Nanobody variants against a Burkholderiaceae phage DNA-binding protein

A leucine at the end of a helix was the most distinctive residue of this site on a Burkholderiaceae phage DNA-binding protein, with several side chains of the starting nanobody gathered around it. All structures and effects described here were predictions from a structural model, and none was verified by measurement.

Target sequence: MKLGELLKSRREALGMTLEDVADATGSSKSYVWELESGRSYKMGLPLAARFAIALGLQVSMMAAAALESEANAARAGEAS

Starting nanobody: EVQLVESGGGLVQAGGSLRLSCVASGIDFEEATLAWYRQPPGNERDWVATIYEDIALYADSVKGRFTVSRDNAKNTLYLQMNSLEPEDTATYYCWDVQLLIWGQGTLVTVSS

The predicted pose of the binder on its target:
Amino acid sequence: MKLGELLKSRREALGMTLEDVADATGSSKSYVWELESGRSYKMGLPLAARFAIALGLQVSMMAAAALESEANAARAGEAS
Amino acid sequence: EVQLVESGGGLVQAGGSLRLSCVASGIDFEEATLAWYRQPPGNERDWVATIYEDIALYADSVKGRFTVSRDNAKNTLYLQMNSLEPEDTATYYCWDVQLLIWGQGTLVTVSS
Repeated sequence: MKLGELLKSRREALGMTLEDVADATGSSKSYVWELESGRSYKMGLPLAARFAIALGLQVSMMAAAALESEANAARAGEAS
Repeated sequence: EVQLVESGGGLVQAGGSLRLSCVASGIDFEEATLAWYRQPPGNERDWVATIYEDIALYADSVKGRFTVSRDNAKNTLYLQMNSLEPEDTATYYCWDVQLLIWGQGTLVTVSS
């Protein structure tokens, strides 16, 4: 599962809006949307920890999803 | 077998304070990620605050007015609500974020 898919799935399961997640993590609604849409998958560890806490995730689950997103982006870049 | 029981709700005037409690059983309380949600009458449930260990996260609408805390010895989650406004009127739910389990709720009514 890619990072954006994991984050969106958890946010929806928790009944949180993009604004709720932005508030919880100290980020913006647009940044949360960029992550969920797959336009971004890079974040520092402190920010990743706040996402993990807000969404009830293990940081290791987020790390695995981020690596999948990175691999997917690399393949798309090679094909283009 | 997991139970979350909220209490401490009631009627309070605007500007007042109230402390809610949530007693948990059947979970690893010290390692749990716990949250407060609220459901205003006739509306959807809204996220209020989340706590994991000593790290608390808040919705902007309550930041500076509400404080979430926990007492691991009593398996109890607290929500201290200050500077209450009529818009804070809701049923408040304690929620285990990892298990997606919540209690029956406690009603808070803030009169103007």

Residues are numbered sequentially along each chain, without an antibody numbering scheme. The leucine was target L14, contacted by the binder's framework Y37 and by W95, V97 and L100 of CDR3. Binder Y52, I55 and L57 of CDR2 met target I53. Between these patches, binder W47 lay across target M16, D20 and A24, and binder D60 sat against target D23. Each variant was made from and compared with the best design so far, called the incumbent.

1. The binder was changed by Y52V, in CDR2, where the tyrosine had rested against target I53. What followed for predicted binding was severe impairment. The model could not place the variant on the target with confidence. Valine is hydrophobic but much shorter, and it probably could not replace the broad face that the ring offered to I53.

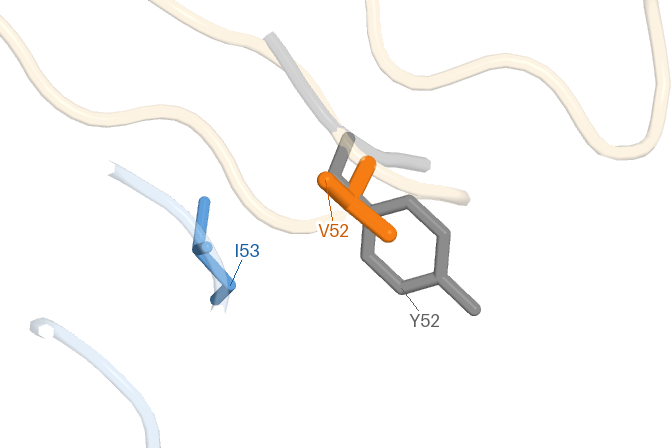
Y52V is shown near target I53, with the old side chain gray, the new one orange and target residues blue. Throughout, dashed lines are the polar contacts of just the one model drawn; the discussion ignores those that don't recur across predictions.

2. Binder L57, also in CDR2, lay against target A24, I53 and A54. Swapping in L57I left a weaker predicted binder. Isoleucine reached the same residues, and binder T33 and L100 gained contact with target G56 and A13. However, binder Y37 lost its packing against target L14, and the backbone hydrogen bond between binder D60 and target D23 disappeared. Branching nearer the backbone may have shifted how the nanobody sat.

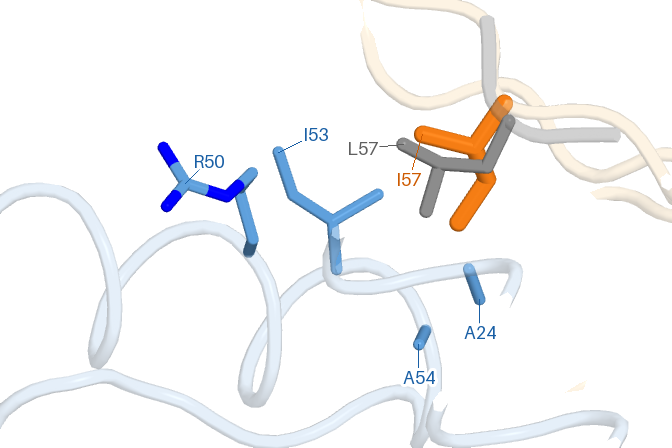
L57I is shown with target A24, R50, I53 and A54.

3. L57A cut the same leucine back to a methyl group where it had met target A24, I53 and A54. The prediction: a much worse binder. No reliable complex emerged. Alanine presumably left unfilled the nonpolar space between the two target helices that carry these residues.

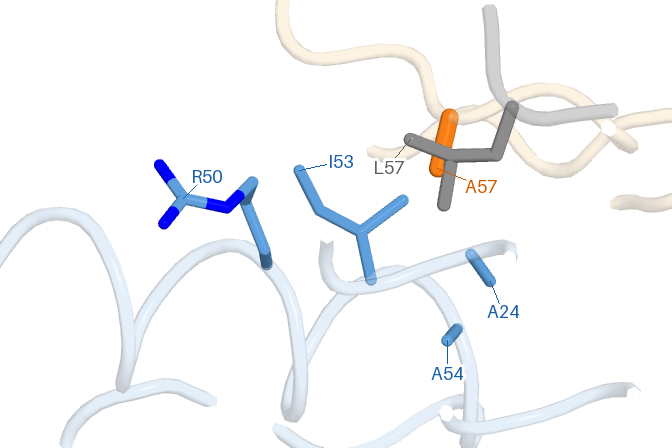
L57A is shown beside target A24, R50, I53 and A54.

4. L57R put a long, positively charged side chain in place of the leucine's contact with target A24, I53 and A54. Predicted affinity fell sharply, and the binding mode was uncertain. Burying a charge among these nonpolar residues would be costly, and nearby target R50 may have added repulsion.

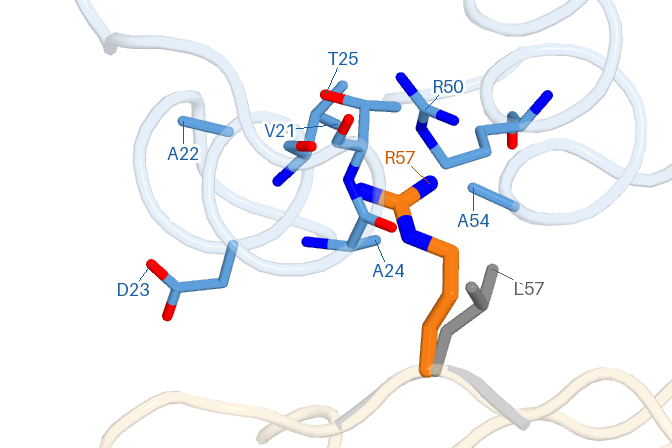
L57R is overlaid on the earlier design's pose, with target residues including D23, A24, R50 and A54.

5. The binder was changed by T33D, at a CDR1 threonine that only grazed target I53. The result was a large impairment of predicted binding, with no dependable placement of the nanobody. A carboxylate beside I53 would probably have lost water without finding a partner, so even this lightly engaged position appeared constrained.

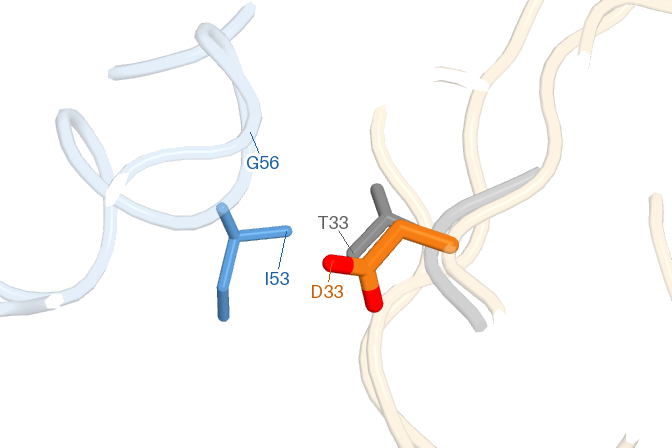
T33D is overlaid on the earlier design's pose, near target I53 and G56.

6. L57F offered an aromatic ring to target A24, I53 and A54, the leucine's partners. The swap left a far weaker predicted binder. Phenylalanine still touched those residues, but binder I55 lost its contact with target I53. The larger, rigid side chain may have held the neighbouring part of CDR2 away from the surface.

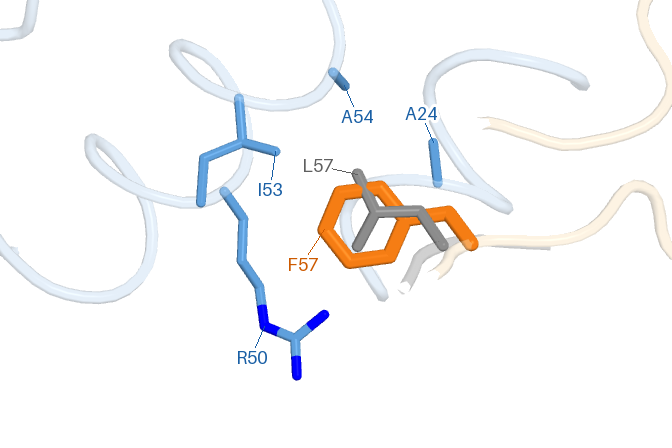
L57F is shown with target A24, R50, I53 and A54.

7. L57S placed a small polar residue where leucine had covered target A24, I53 and A54. The prediction: a far worse binder. The model settled on no convincing arrangement. Like alanine, serine probably left a gap, and its hydroxyl was poorly suited to the nonpolar surroundings.

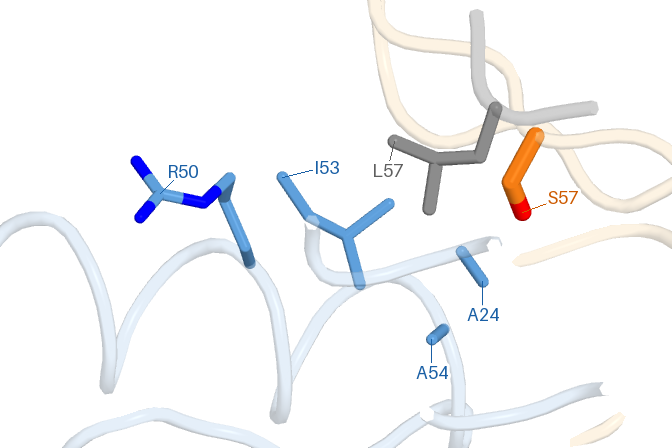
L57S is shown beside target A24, R50, I53 and A54.

8. A59T changed an alanine at the end of CDR2 that had only brushed target D23. Predicted affinity went up, and the variant became the incumbent. Threonine formed a hydrogen bond to D23, with no contact lost elsewhere. A short hydroxyl-bearing side chain suits an aspartate neighbour, and the new bond was the likely source of the gain. T59 was carried forward.

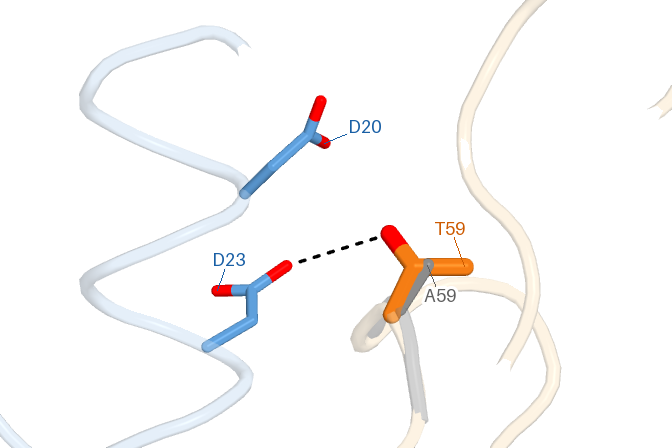
A59T is shown with target D20 and D23.

9. The binder was changed by V97I in CDR3, where valine lay against target L14 and made a backbone hydrogen bond with target R10. There was essentially no net effect on predicted binding, and the incumbent stayed. Isoleucine kept both interactions and also reached target G56, while binder Y37 and L100 lost their packing against L14. The added contact and the losses may have cancelled.

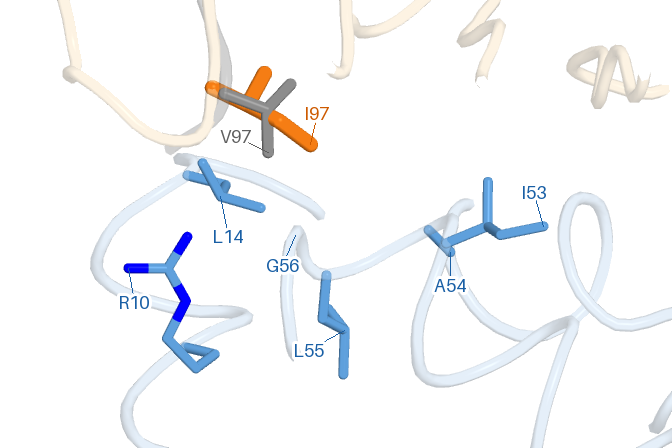
V97I is shown with target residues including R10, L14 and G56.

10. T33I replaced the threonine that skimmed target I53 with a larger, nonpolar residue. The swap left a much weaker predicted binder. Isoleucine made fuller contact with I53 and reached target G56, while binder Y37 lost its packing against target L14. These contacts did not readily explain so large a drop. Together with T33D, the result suggested that threonine's particular size and neutral hydroxyl mattered here.

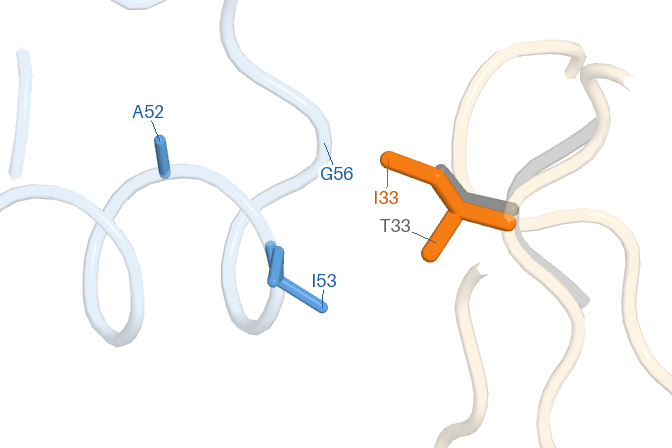
T33I is shown with target A52, I53 and G56.

11. L57F was tried again, now with T59 present, at the leucine that met target A24, I53 and A54. The prediction: a much worse binder. This time the ring touched target A24, R50 and I53 but no longer A54. Its contacts differed between the two backgrounds, yet both results suggested that the space suited a smaller side chain.

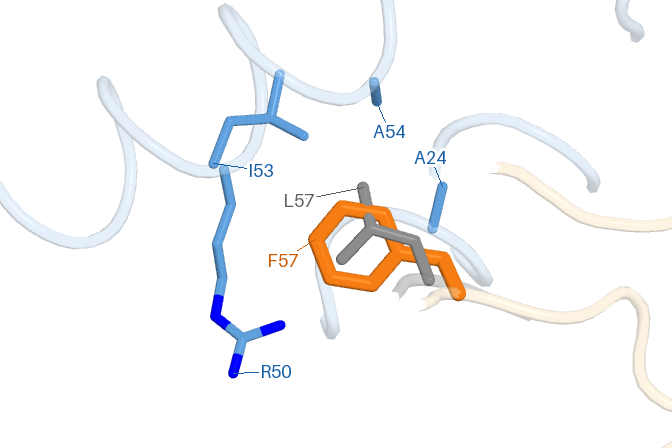
L57F is shown in the T59 background with target A24, R50, I53 and A54.

12. L57I was likewise repeated alongside T59, replacing the leucine against target A24, I53 and A54. Predicted affinity went down steeply. Isoleucine kept A24 and A54 but lost I53. Because the two isomers have nearly the same volume and hydrophobicity, the difference pointed to shape, with leucine's more distant branch apparently fitting better.

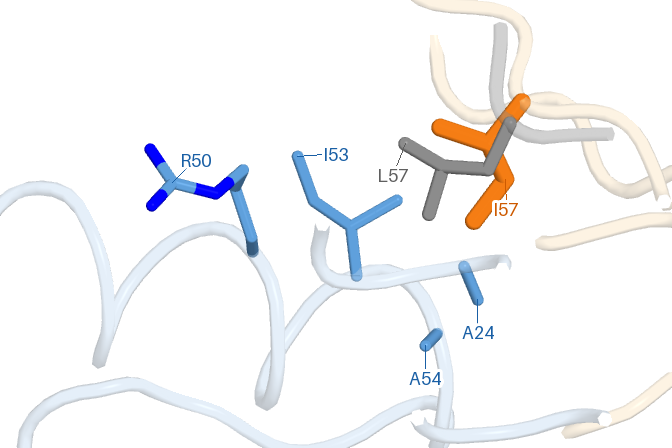
L57I is shown in the T59 background with target A24, R50, I53 and A54.

13. The binder was changed by L57H, bringing a polar ring to the leucine's place by target A24, I53 and A54. Predicted binding was heavily impaired, and the model found no trustworthy complex. Histidine probably combined the awkward flat shape of phenylalanine with nitrogens that lacked good partners in this patch.

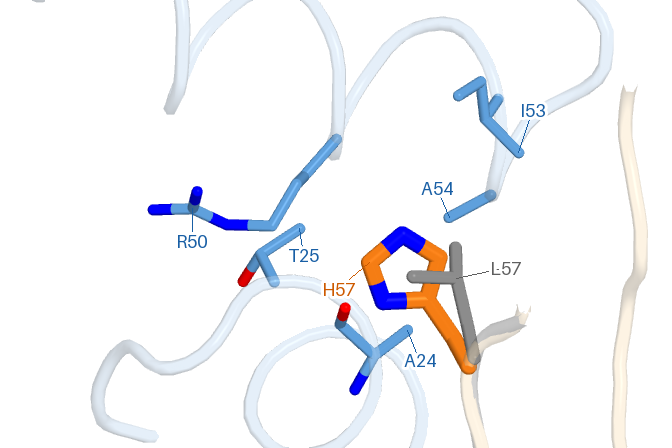
L57H is overlaid on the earlier design's pose, with target A24, T25, R50, I53 and A54.

14. Binder I55 in CDR2 had leaned on target I53. Swapping in I55H left a weaker predicted binder. Histidine made only glancing contact with I53, and binder Y37 no longer packed against target L14. The polar ring was probably a poorer cover for I53 than an aliphatic side chain.

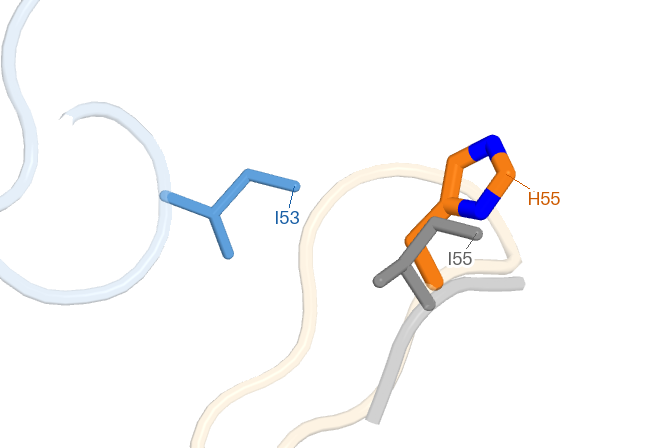
I55H is shown beside target I53.

15. V97Y introduced a large aromatic residue at the valine that contacted target L14 and hydrogen-bonded through the backbone with target R10. The prediction: a far worse binder. The variant could not be positioned with any certainty. The space that had accepted isoleucine's extra carbon was probably too tight for a tyrosine ring.

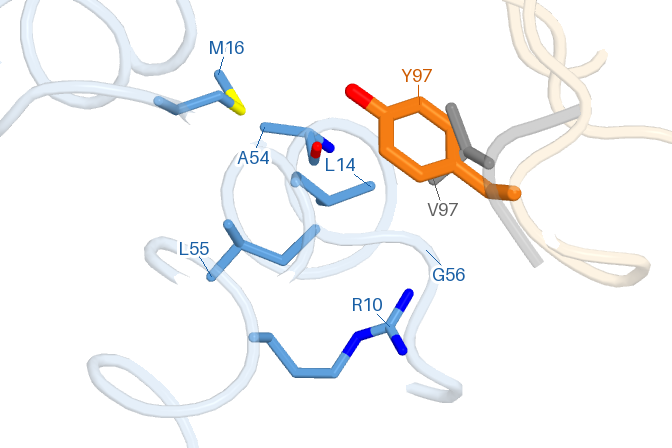
V97Y is overlaid on the earlier design's pose, with target residues including R10, L14, M16 and G56.

16. Q98E added a negative charge to the CDR3 glutamine that rested on target G56. Predicted affinity went down. Glutamate made only marginal contact with target R10, G56 and Q58, and formed no salt bridge to the arginine. The neutral amide may simply have been easier to hold against the backbone of this target loop.

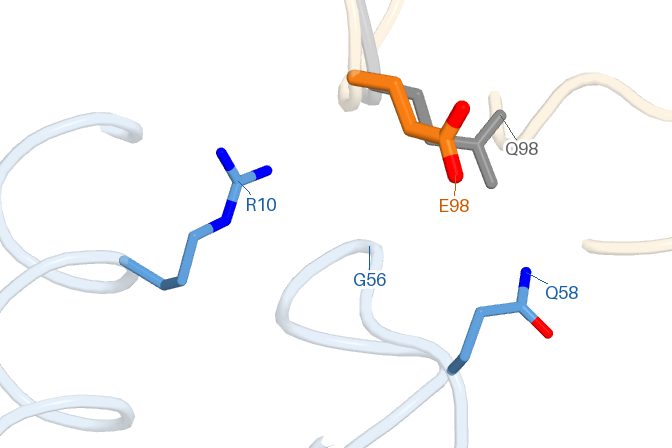
Q98E is shown with target R10, G56 and Q58.

17. The binder was changed by L100I, at a CDR3 leucine that touched target L14. What followed for predicted binding was enhancement, and the variant became the incumbent, carrying both T59 and I100. Isoleucine kept L14 and added contact with target A13. Its branching seemed to fit the end of this helix more closely without extra bulk.

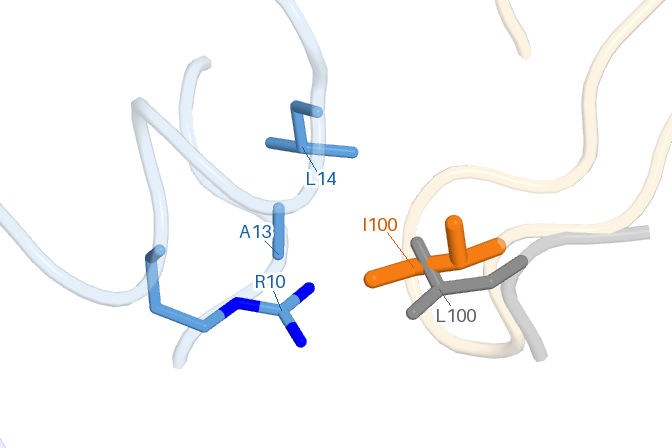
L100I is shown with target R10, A13 and L14.

18. I100F enlarged the isoleucine that lay against target A13 and L14. The swap left a weaker predicted binder, and I100 was retained. Phenylalanine kept both partners and extended to target R10, so lost contacts did not explain the result. A compact branched side chain may have matched the helix surface better than a flat ring.

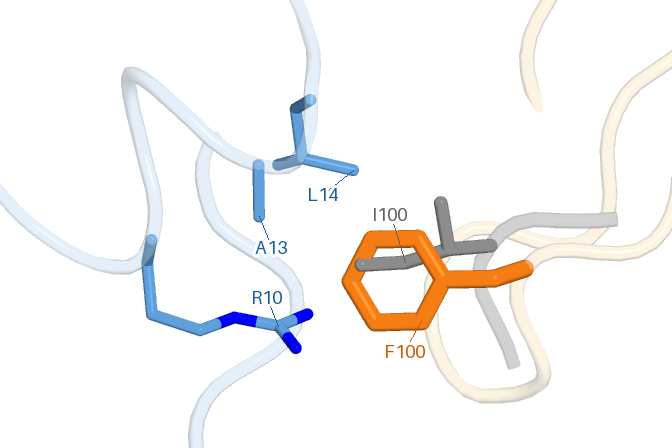
I100F is shown with target R10, A13 and L14.

The best design overall was A59T/L100I. Its predicted binding was far better than that of the starting nanobody, although the modelled interface was only moderately confident.

Final nanobody: EVQLVESGGGLVQAGGSLRLSCVASGIDFEEATLAWYRQPPGNERDWVATIYEDIALYTDSVKGRFTVSRDNAKNTLYLQMNSLEPEDTATYYCWDVQLIIWGQGTLVTVSS

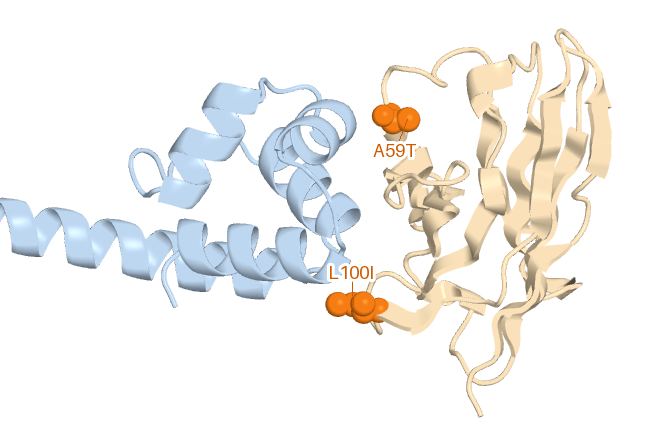
The final complex is shown with the target pale blue, the binder pale orange and the A59T/L100I side chains as orange spheres.

The predictions favored closely fitted nonpolar cover for two patches on this target. At target A24, I53 and A54, they favored leucine at binder position 57 over every smaller, charged, aromatic or isomeric replacement tried. Binder Y52 and I55 completed the cover of I53, and threonine was preferred at nearby position 33. Around target A13 and L14, they favored compact branched residues, with valine or isoleucine at binder position 97 and isoleucine at 100. Binder W95 against L14, W47 across target M16, D20 and A24, and the hydrogen bond from Y37 to the L14 backbone also carried the final interface, though these positions were never varied.

Among polar residues, the predictions favored a hydrogen-bonding threonine at binder position 59 for target D23, and neutral glutamine at 98 against target G56. Binder D60 kept its backbone hydrogen bond with D23 despite their like charges, and was left untested. The changes to avoid were new charges at binder positions 33, 57 and 98, rings in place of aliphatic residues at 55, 57, 97 and 100, added nonpolar bulk at 33, and smaller side chains at 52 and 57. Touching more of the target did not by itself improve predicted binding.